User: The target is a DUF4262 domain-containing protein from Cellulomonas, possibly just one domain of it.

Target sequence: MRTHEDHALRGEIELYGWALQYVVGARLATSFGYTAGLHLRDLPELVDAGLPPEQAWLVLDDVAGRATAGLALDDGAVVGDLPLGLHARLVAVEDTTELHRARALTGSPDRLRALHLDLSVA

Starting minibinder sequence: RIYMETDDGYEFEVDDNGNYAVINEDKLDKDTLEKILKQLLNVTESKKIIRLIKKVKKKIKKMSIEEIIKLIAKLIYLLFGGEIDEDDFFN

The two are predicted to dock like this:
């Protein structure tokens, strides 16, 4: 089952610290982006919903970059000055089953932590 | 590399050189590919991308499965901020 695709994903994570994924749902509101690989740094994965693909990735990249630079990512925290004039409240994700690539990177997928970015216009 | 999946489990990987891979490619049929095009339509407000999706949908009955997948990969690349001239899209 492991292929060159799996190797490329792991290489991207080693080089940049995380990879970005997008899941297309039936509507924009149910479509979401997420990170894969932040958990290897003992950080929660990040999720944002309701944005088109490029915008979802832009926001996730910004927050992931801050987290790897030392910003504390706690349930309930507020992160301001995001791209697109946004701010986010971080909300613990109870069910990570849809984060397929992030779960595939860990031997303990039931322990995977994730935070949803509850986005608002500032 | 761009990683995108549909909510029913089809996974696309697309790079900026035009290479792509599809998980479960052998399960794809034209009805499924048309559903995927509709899902892509729902996540963009770009007039260019919308126009291209509609053109693919009009021609889908005359295309092979492989041709449609190649065009979907190009649409995914565009959705993530890639650049393809509209005149070159079907080439």
């Amino acid at each position: 089952m492991r292929t060159h695709e799996d190797h490329a994903l792991r290489g991207e994570i080693e080089l940049y610290g995380w990879a970005l994924q997008y899941v297309v749902g039936a509507r924009l509101a149910t479509s979401f982006g997420y990170t894969a690989g932040l958990h290897l740094r003992d950080l929660p994965e990040l999720v944002d919903a309701g944005l088109p693909p490029e915008q979802a990735w832009l926001v996730l990249d910004d927050v992931a970059g801050r987290a790897t630079a030392g910003l504390a990512l706690d349930d309930g925290a507020v992160v301001g000055d995001l791209p697109l004039g946004l701010h986010a409240r971080l909300v613990a994700v109870e069910d990570t089953t849809e984060l397929h690539r992030a779960r595939a990177l860990t031997g303990s997928p039931d322990r995977l932590r994730a935070l949803h970015l509850d986005l608002s216009v500032a | 590399r761009i990683y995108m999946e549909t909510d029913d489990g089809y996974e696309f990987e697309v790079d900026d050189n035009g290479n792509y891979a599809v998980i479960n490619e052998d399960k794809l049929d034209k009805d499924t590919l048309e559903k995927i095009l509709k899902q892509l339509l729902n996540v963009t407000e770009s007039k260019k991308i919308i126009r291209l999706i509609k053109k693919v949908k009009k021609k889908i009955k005359k295309m092979s499965i492989e041709e449609i997948i190649k065009l979907i990969a190009k649409l995914i690349y565009l959705l993530f901020g890639g650049e393809i001239d509209e005149d070159d899209f079907f080439n």

What is the site like?

Reply: It centres on a target strand running from Ala19 to Val23 and the loop beyond, with helices nearby carrying Glu12, Pro53, Trp57 and Arg101. The binder's first strand pairs with that target strand. Every structure and binding outcome here is computed, not measured. The starting binder is the working design until a mutant improves on it.

User: Do isoleucine in place of binder Val43, valine in place of Leu79 and methionine in place of Phe80 damage the interface?

Reply: Yes, predicted binding suffers. Ile43 adds contacts with target Tyr22 and Val24, and Val79 still meets Pro53, but Met80 loses the ring's hold on Tyr22, Pro53 and Trp57. That loss may be responsible, though the edits come together.

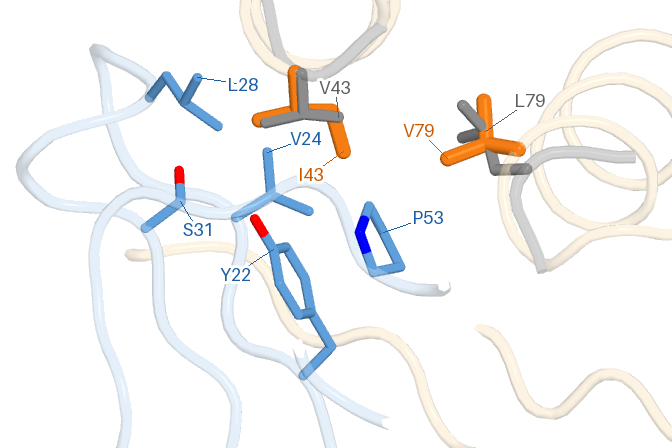
Isoleucine at 43 and valine at 79 near target Tyr22, Val24, Leu28 and Pro53, with old side chains gray, new ones orange and target residues blue. These views use one predicted model apiece and draw its polar contacts as dashes; some don't hold up in repeat predictions, and the text doesn't count them.

User: Does aspartate in place of Glu11 improve binding?

Reply: No, predicted binding is on a par. This second-strand residue keeps its salt bridge to target Arg101 despite the shorter reach.

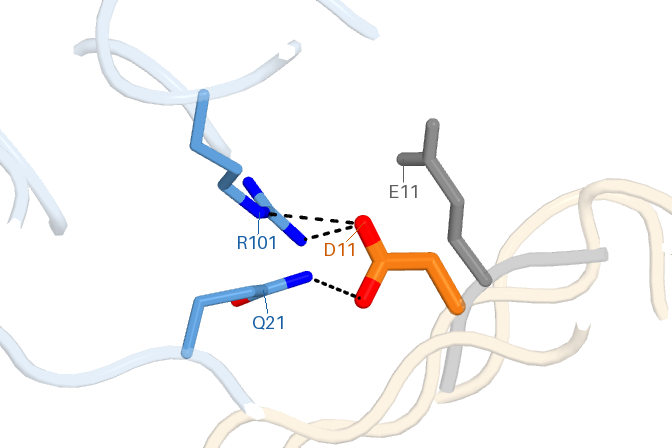
Aspartate at 11 near target Gln21 and Arg101.

User: Weaker or stronger: tryptophan in place of Met4, tyrosine in place of Gln39 and methionine in place of Asn42?

Reply: Much weaker, as modelled. Trp4 still lies against target Tyr22 and Val24, and Tyr39 against Val24. Met42 touches Ala26 but cannot make asparagine's hydrogen bond to its backbone. Added bulk or that missing bond could be the cause.

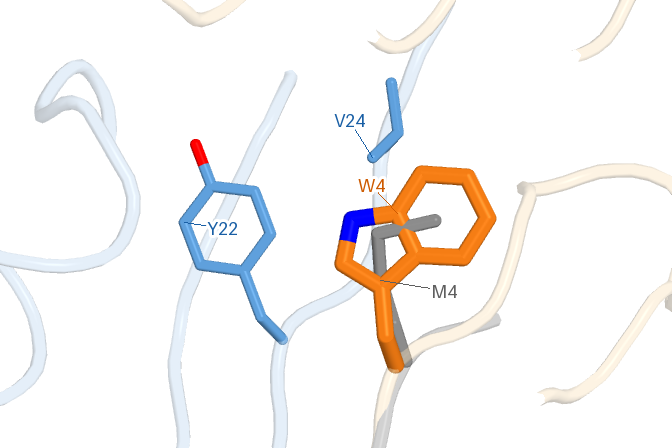
Tryptophan at 4 near target Tyr22 and Val24.

User: How would you classify tyrosine in place of Phe80?

Reply: Affinity-reducing, by prediction. This third-helix ring keeps target Pro53 and Trp57 but loses Tyr22, suggesting that a hydroxyl fits poorly in this hydrophobic patch.

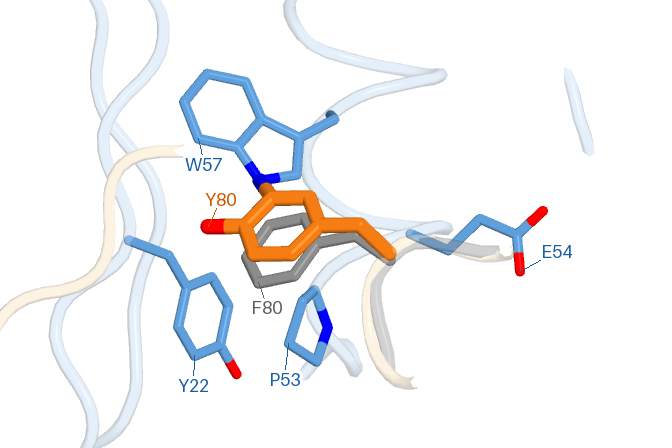
Tyrosine at 80 near target Tyr22, Pro53 and Trp57.

User: Do arginine in place of Tyr3, arginine in place of Gln39 and tyrosine in place of Leu40 hurt?

Reply: Yes, predicted binding suffers badly. Tyr3 normally rests against target Leu9, Gln21 and Arg101, while residues 39 and 40 lie by Val24. The mutant has no reliable placement, so no single edit can be blamed.

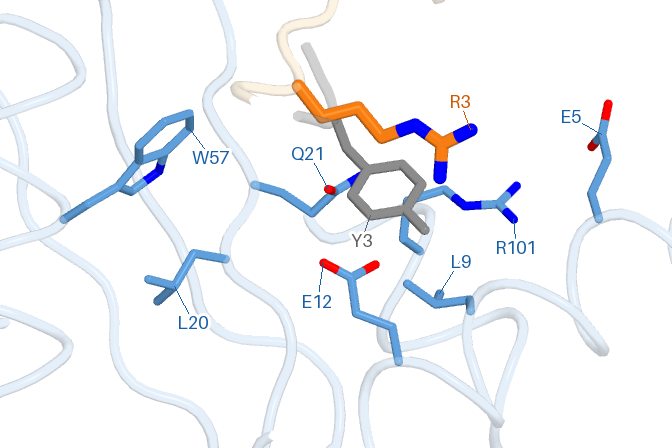
Arginine at 3 with target Leu9, Gln21 and Arg101.

User: Is binding better with leucine in place of Gln39?

Reply: Yes, predicted binding improves, and this becomes the working design. Glutamine sits against target Val24 from the first helix, whereas leucine only grazes Val24 and Gly25. Binder Tyr3 gains target Ala19, but the contacts don't clearly explain the improvement.

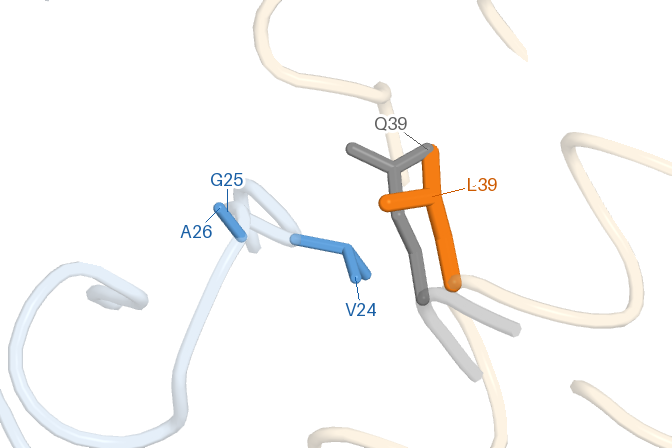
Leucine at 39 near target Val24, Gly25 and Ala26.

User: Weaker or stronger: glutamate in place of Thr6?

Reply: Much weaker in the prediction. Thr6 only brushes target Val24; Glu6 makes no lasting contact, and the binder sits differently. A longer, charged side chain may disturb the pairing strand.

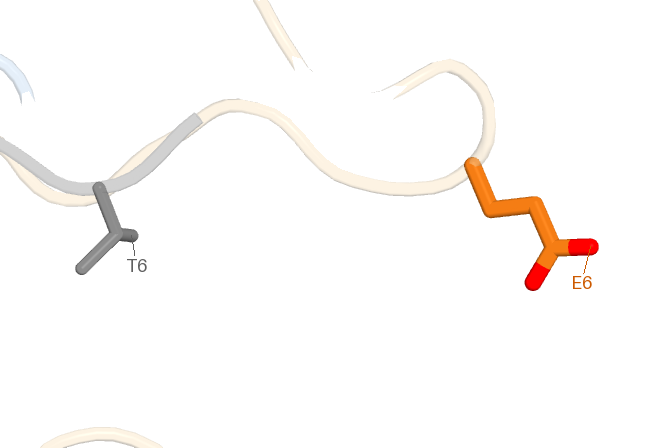
Glutamate at 6, with the old binder laid onto the new pose and no target residue close enough to draw.

User: Classify the mutant with leucine in place of Met4, aspartate in place of Glu11 and isoleucine in place of Leu39.

Reply: Predicted neutral, so the Leu39 design stays. Leu4 keeps target Val24 but loses Tyr22, Asp11 keeps Arg101 but loses target Arg2, and Ile39 settles against Val24. Small changes may offset each other.

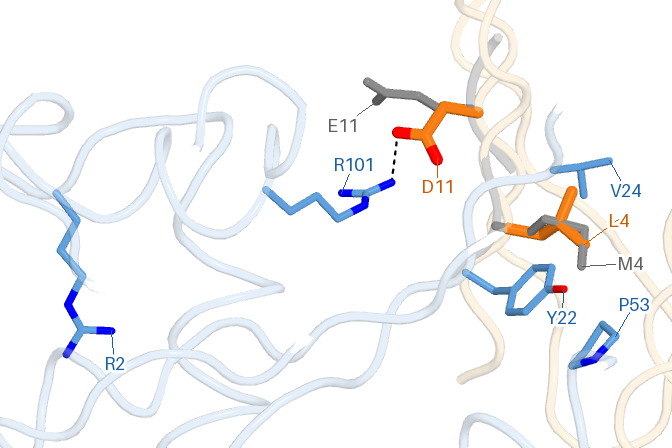
Aspartate at 11 and leucine at 4 with target Arg2, Tyr22, Val24 and Arg101.

User: Do isoleucine in place of Glu13, valine in place of Leu40 and alanine in place of Val43 damage the interface?

Reply: Yes, predicted binding drops sharply, with no dependable pose. Glu13 and Leu40 only skim the target, but Val43 nestles among its Tyr22, Val24, Leu28 and Pro53, making alanine there a plausible suspect.

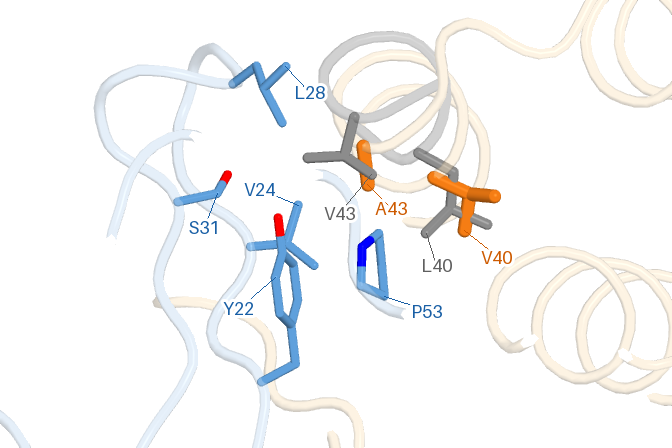
Alanine at 43 and valine at 40 with target Tyr22, Val24, Leu28 and Pro53.

User: Does methionine in place of Leu79 improve binding?

Reply: No, predicted binding declines. Both residues touch target Pro53 and make a backbone hydrogen bond with Glu54, so those contacts don't explain it. Leucine's branched shape may fit better.

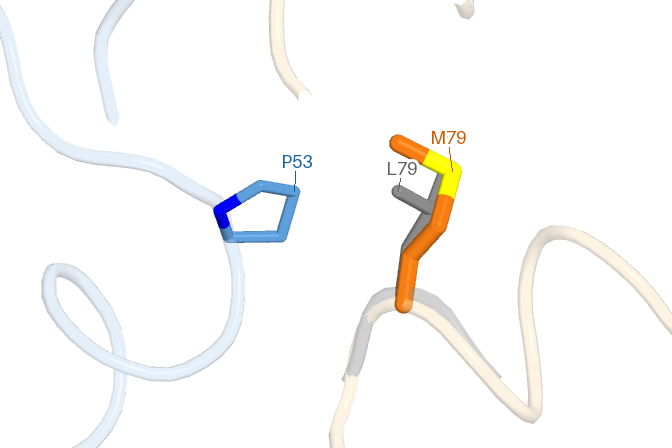
Methionine at 79 beside target Pro53.

User: Weaker or stronger: histidine in place of Leu79?

Reply: Far weaker, as computed, and the binder's position becomes uncertain. A polar ring is probably a poor substitute for leucine against target Pro53.

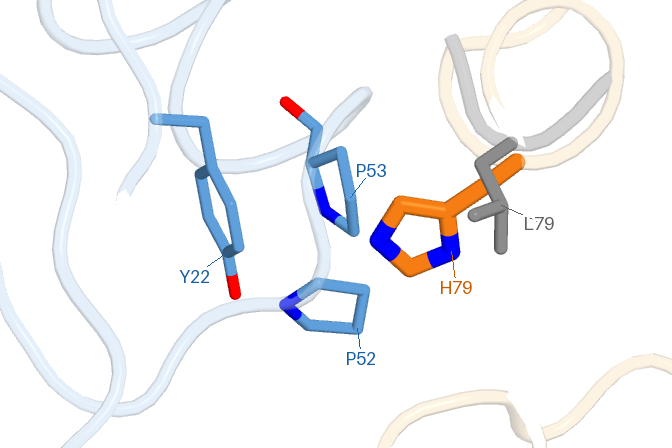
Histidine at 79 near target Tyr22, Pro52 and Pro53, with the mutant laid onto the earlier pose.

User: How does alanine in place of Val43 rate on its own?

Reply: Strongly affinity-reducing, by prediction. Alanine keeps target Val24 and Pro53 but no longer reaches Tyr22 or Leu28, probably leaving a hydrophobic gap. This edit alone could account for much of the earlier triple mutant's decline.

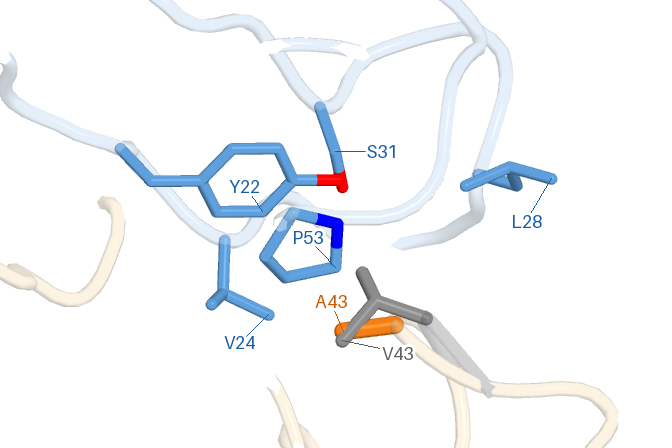
Alanine at 43 near target Tyr22, Val24, Leu28 and Pro53.

User: Does aspartate in place of Phe12 harm the interface?

Reply: Yes, predicted binding suffers greatly. Neither residue steadily touches the target, yet binder Asp7 loses its backbone hydrogen bond with target Val24. Phe12 may support the binder's own fold, which a charge would upset.

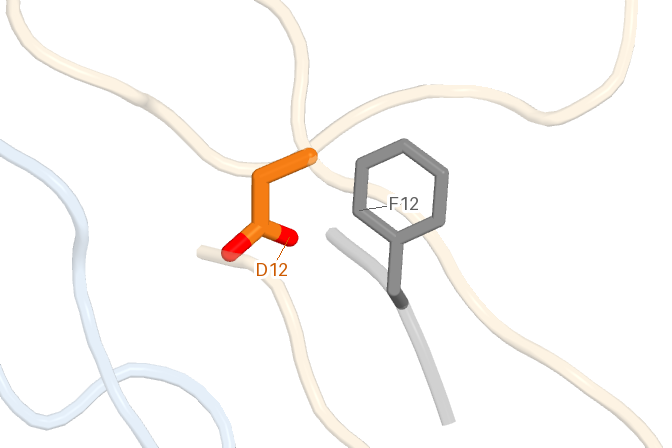
Aspartate at 12, with the old binder laid onto the new pose and no target residue close enough to draw.

User: Is binding better with glutamine in place of Asp7?

Reply: No, it is expected to be about the same. Gln7 keeps the backbone bond with target Val24 and the contact with Gly25. It also hydrogen-bonds to Ala26's backbone, without evident benefit.

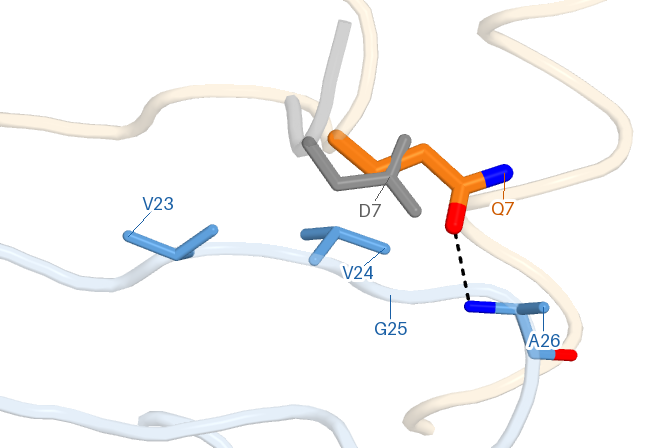
Glutamine at 7 near target Val24, Gly25 and Ala26.

User: Weaker or stronger: phenylalanine in place of Met4, leucine in place of Glu5 and arginine in place of Leu39?

Reply: Much stronger, as modelled, and this becomes the working design. The pose shifts, with the first strand apparently sliding by one residue. Phe4 lies against target Ala8, Leu9, Glu12, Leu20 and Gln21 and pairs with Tyr22's backbone. Leu5 gives up Glu5's backbone bonds and covers Tyr22 and Val24, as Met4 did.

Arg39 hydrogen-bonds to target Val24's backbone, and binder Arg1 gains a salt bridge to Glu12 and contacts with Tyr16 and Trp57. Better hydrophobic burial may help, but no edit can take the credit alone.

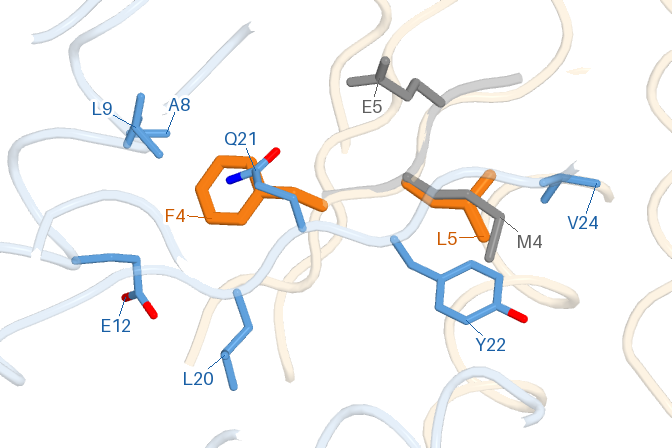
Phenylalanine at 4 and leucine at 5 near target Ala8, Leu9, Glu12, Tyr22 and Val24.

User: Classify leucine in place of Phe80.

Reply: Strongly affinity-reducing in the prediction. Leucine keeps target Trp57 but loses Tyr22 and Pro53, and binder Arg1 loses its salt bridge to Glu12. Spanning this patch seems to take phenylalanine's broad, nonpolar ring.

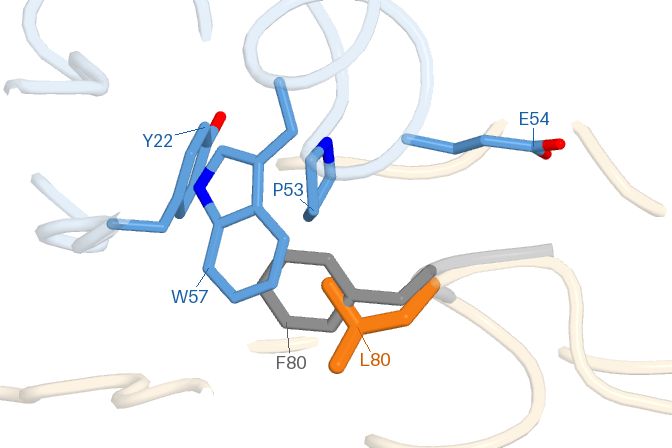
Leucine at 80 near target Tyr22, Pro53 and Trp57.

User: Does tyrosine in place of Arg39 damage the interface?

Reply: Yes, predicted binding falls a long way. Tyrosine touches target Val24 but loses the hydrogen bond to its backbone, and binder Arg1 and Ile2 shed contacts. Leucine does well here in the earlier pose without that bond, so the ring's bulk may also matter.

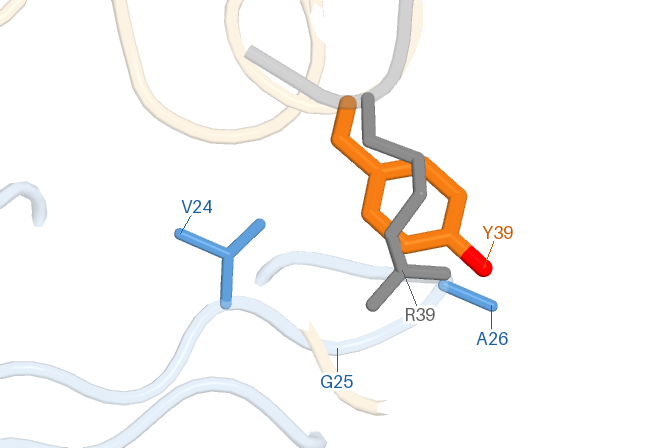
Tyrosine at 39 near target Val24, Gly25 and Ala26.

User: Do glutamate in place of Asp7, aspartate in place of Asn42 and isoleucine in place of Phe80 improve binding?

Reply: No, predicted binding declines steeply. Glu7 just grazes target Val24. Asp42, lacking asparagine's donor group, loses the hydrogen bonds to the Gly25 and Ala26 backbone. Ile80 keeps only Trp57, as leucine does, which might be enough to explain the result.

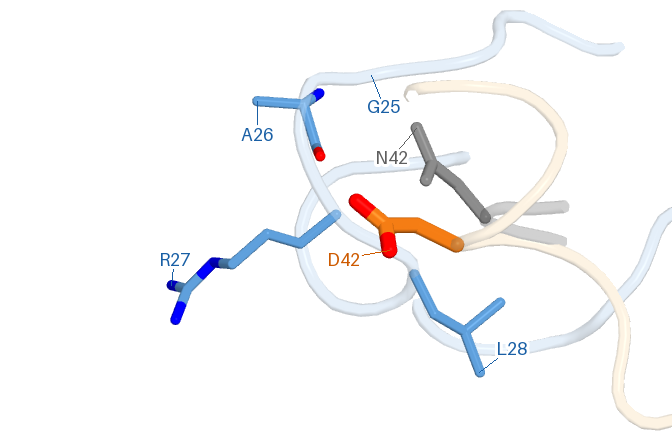
Aspartate at 42 near target Gly25, Ala26 and Arg27.

User: Weaker or stronger: asparagine in place of Glu11?

Reply: Neither, by prediction, so it is not kept. The salt bridge to target Arg101 gives way to light contact with Glu5, Gln21 and Arg101, suggesting that the charge pair contributes little.

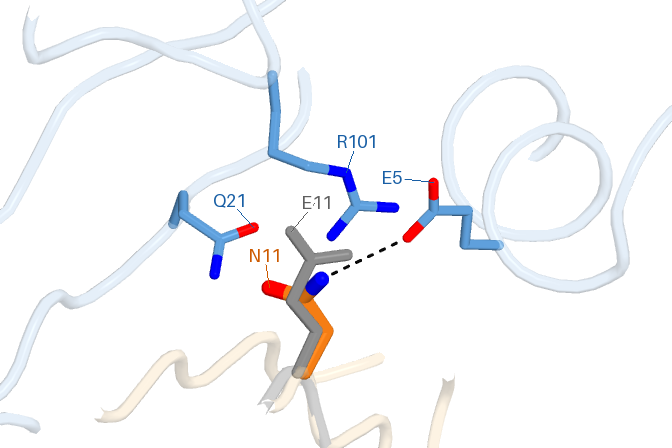
Asparagine at 11 near target Glu5, Gln21 and Arg101.

User: Which design is best overall, and what does this target want?

Reply: The one carrying Phe4, Leu5 and Arg39, which is predicted to bind far better than the start, with a confidently modelled interface.

Final sequence: RIYFLTDDGYEFEVDDNGNYAVINEDKLDKDTLEKILKRLLNVTESKKIIRLIKKVKKKIKKMSIEEIIKLIAKLIYLLFGGEIDEDDFFN

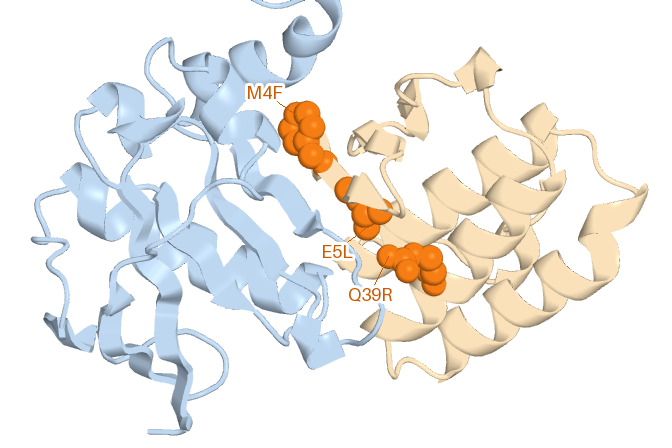
The final complex, with the target pale blue, the binder pale orange and side chains that differ from the start as orange spheres.

The predictions favor a binder strand paired with the backbone of target Tyr22 and Val24, here through Phe4 and Thr6, with hydrophobic side chains at 4 and 5. Around target Tyr22 and Pro53, they favor valine at 43, leucine at 79 and phenylalanine at 80. Hydrogen-bond donors appear to suit the target loop's backbone: arginine at 39 and asparagine at 42, although 42 is never changed alone.

Position 11 tolerates aspartate or asparagine, and position 7 accepts glutamine in the earlier pose. The predictions argue against shrinking Val43, replacing Leu79 with methionine or histidine, losing or hydroxylating the Phe80 ring, and putting tyrosine at 39 or acidic residues at 6 or 12.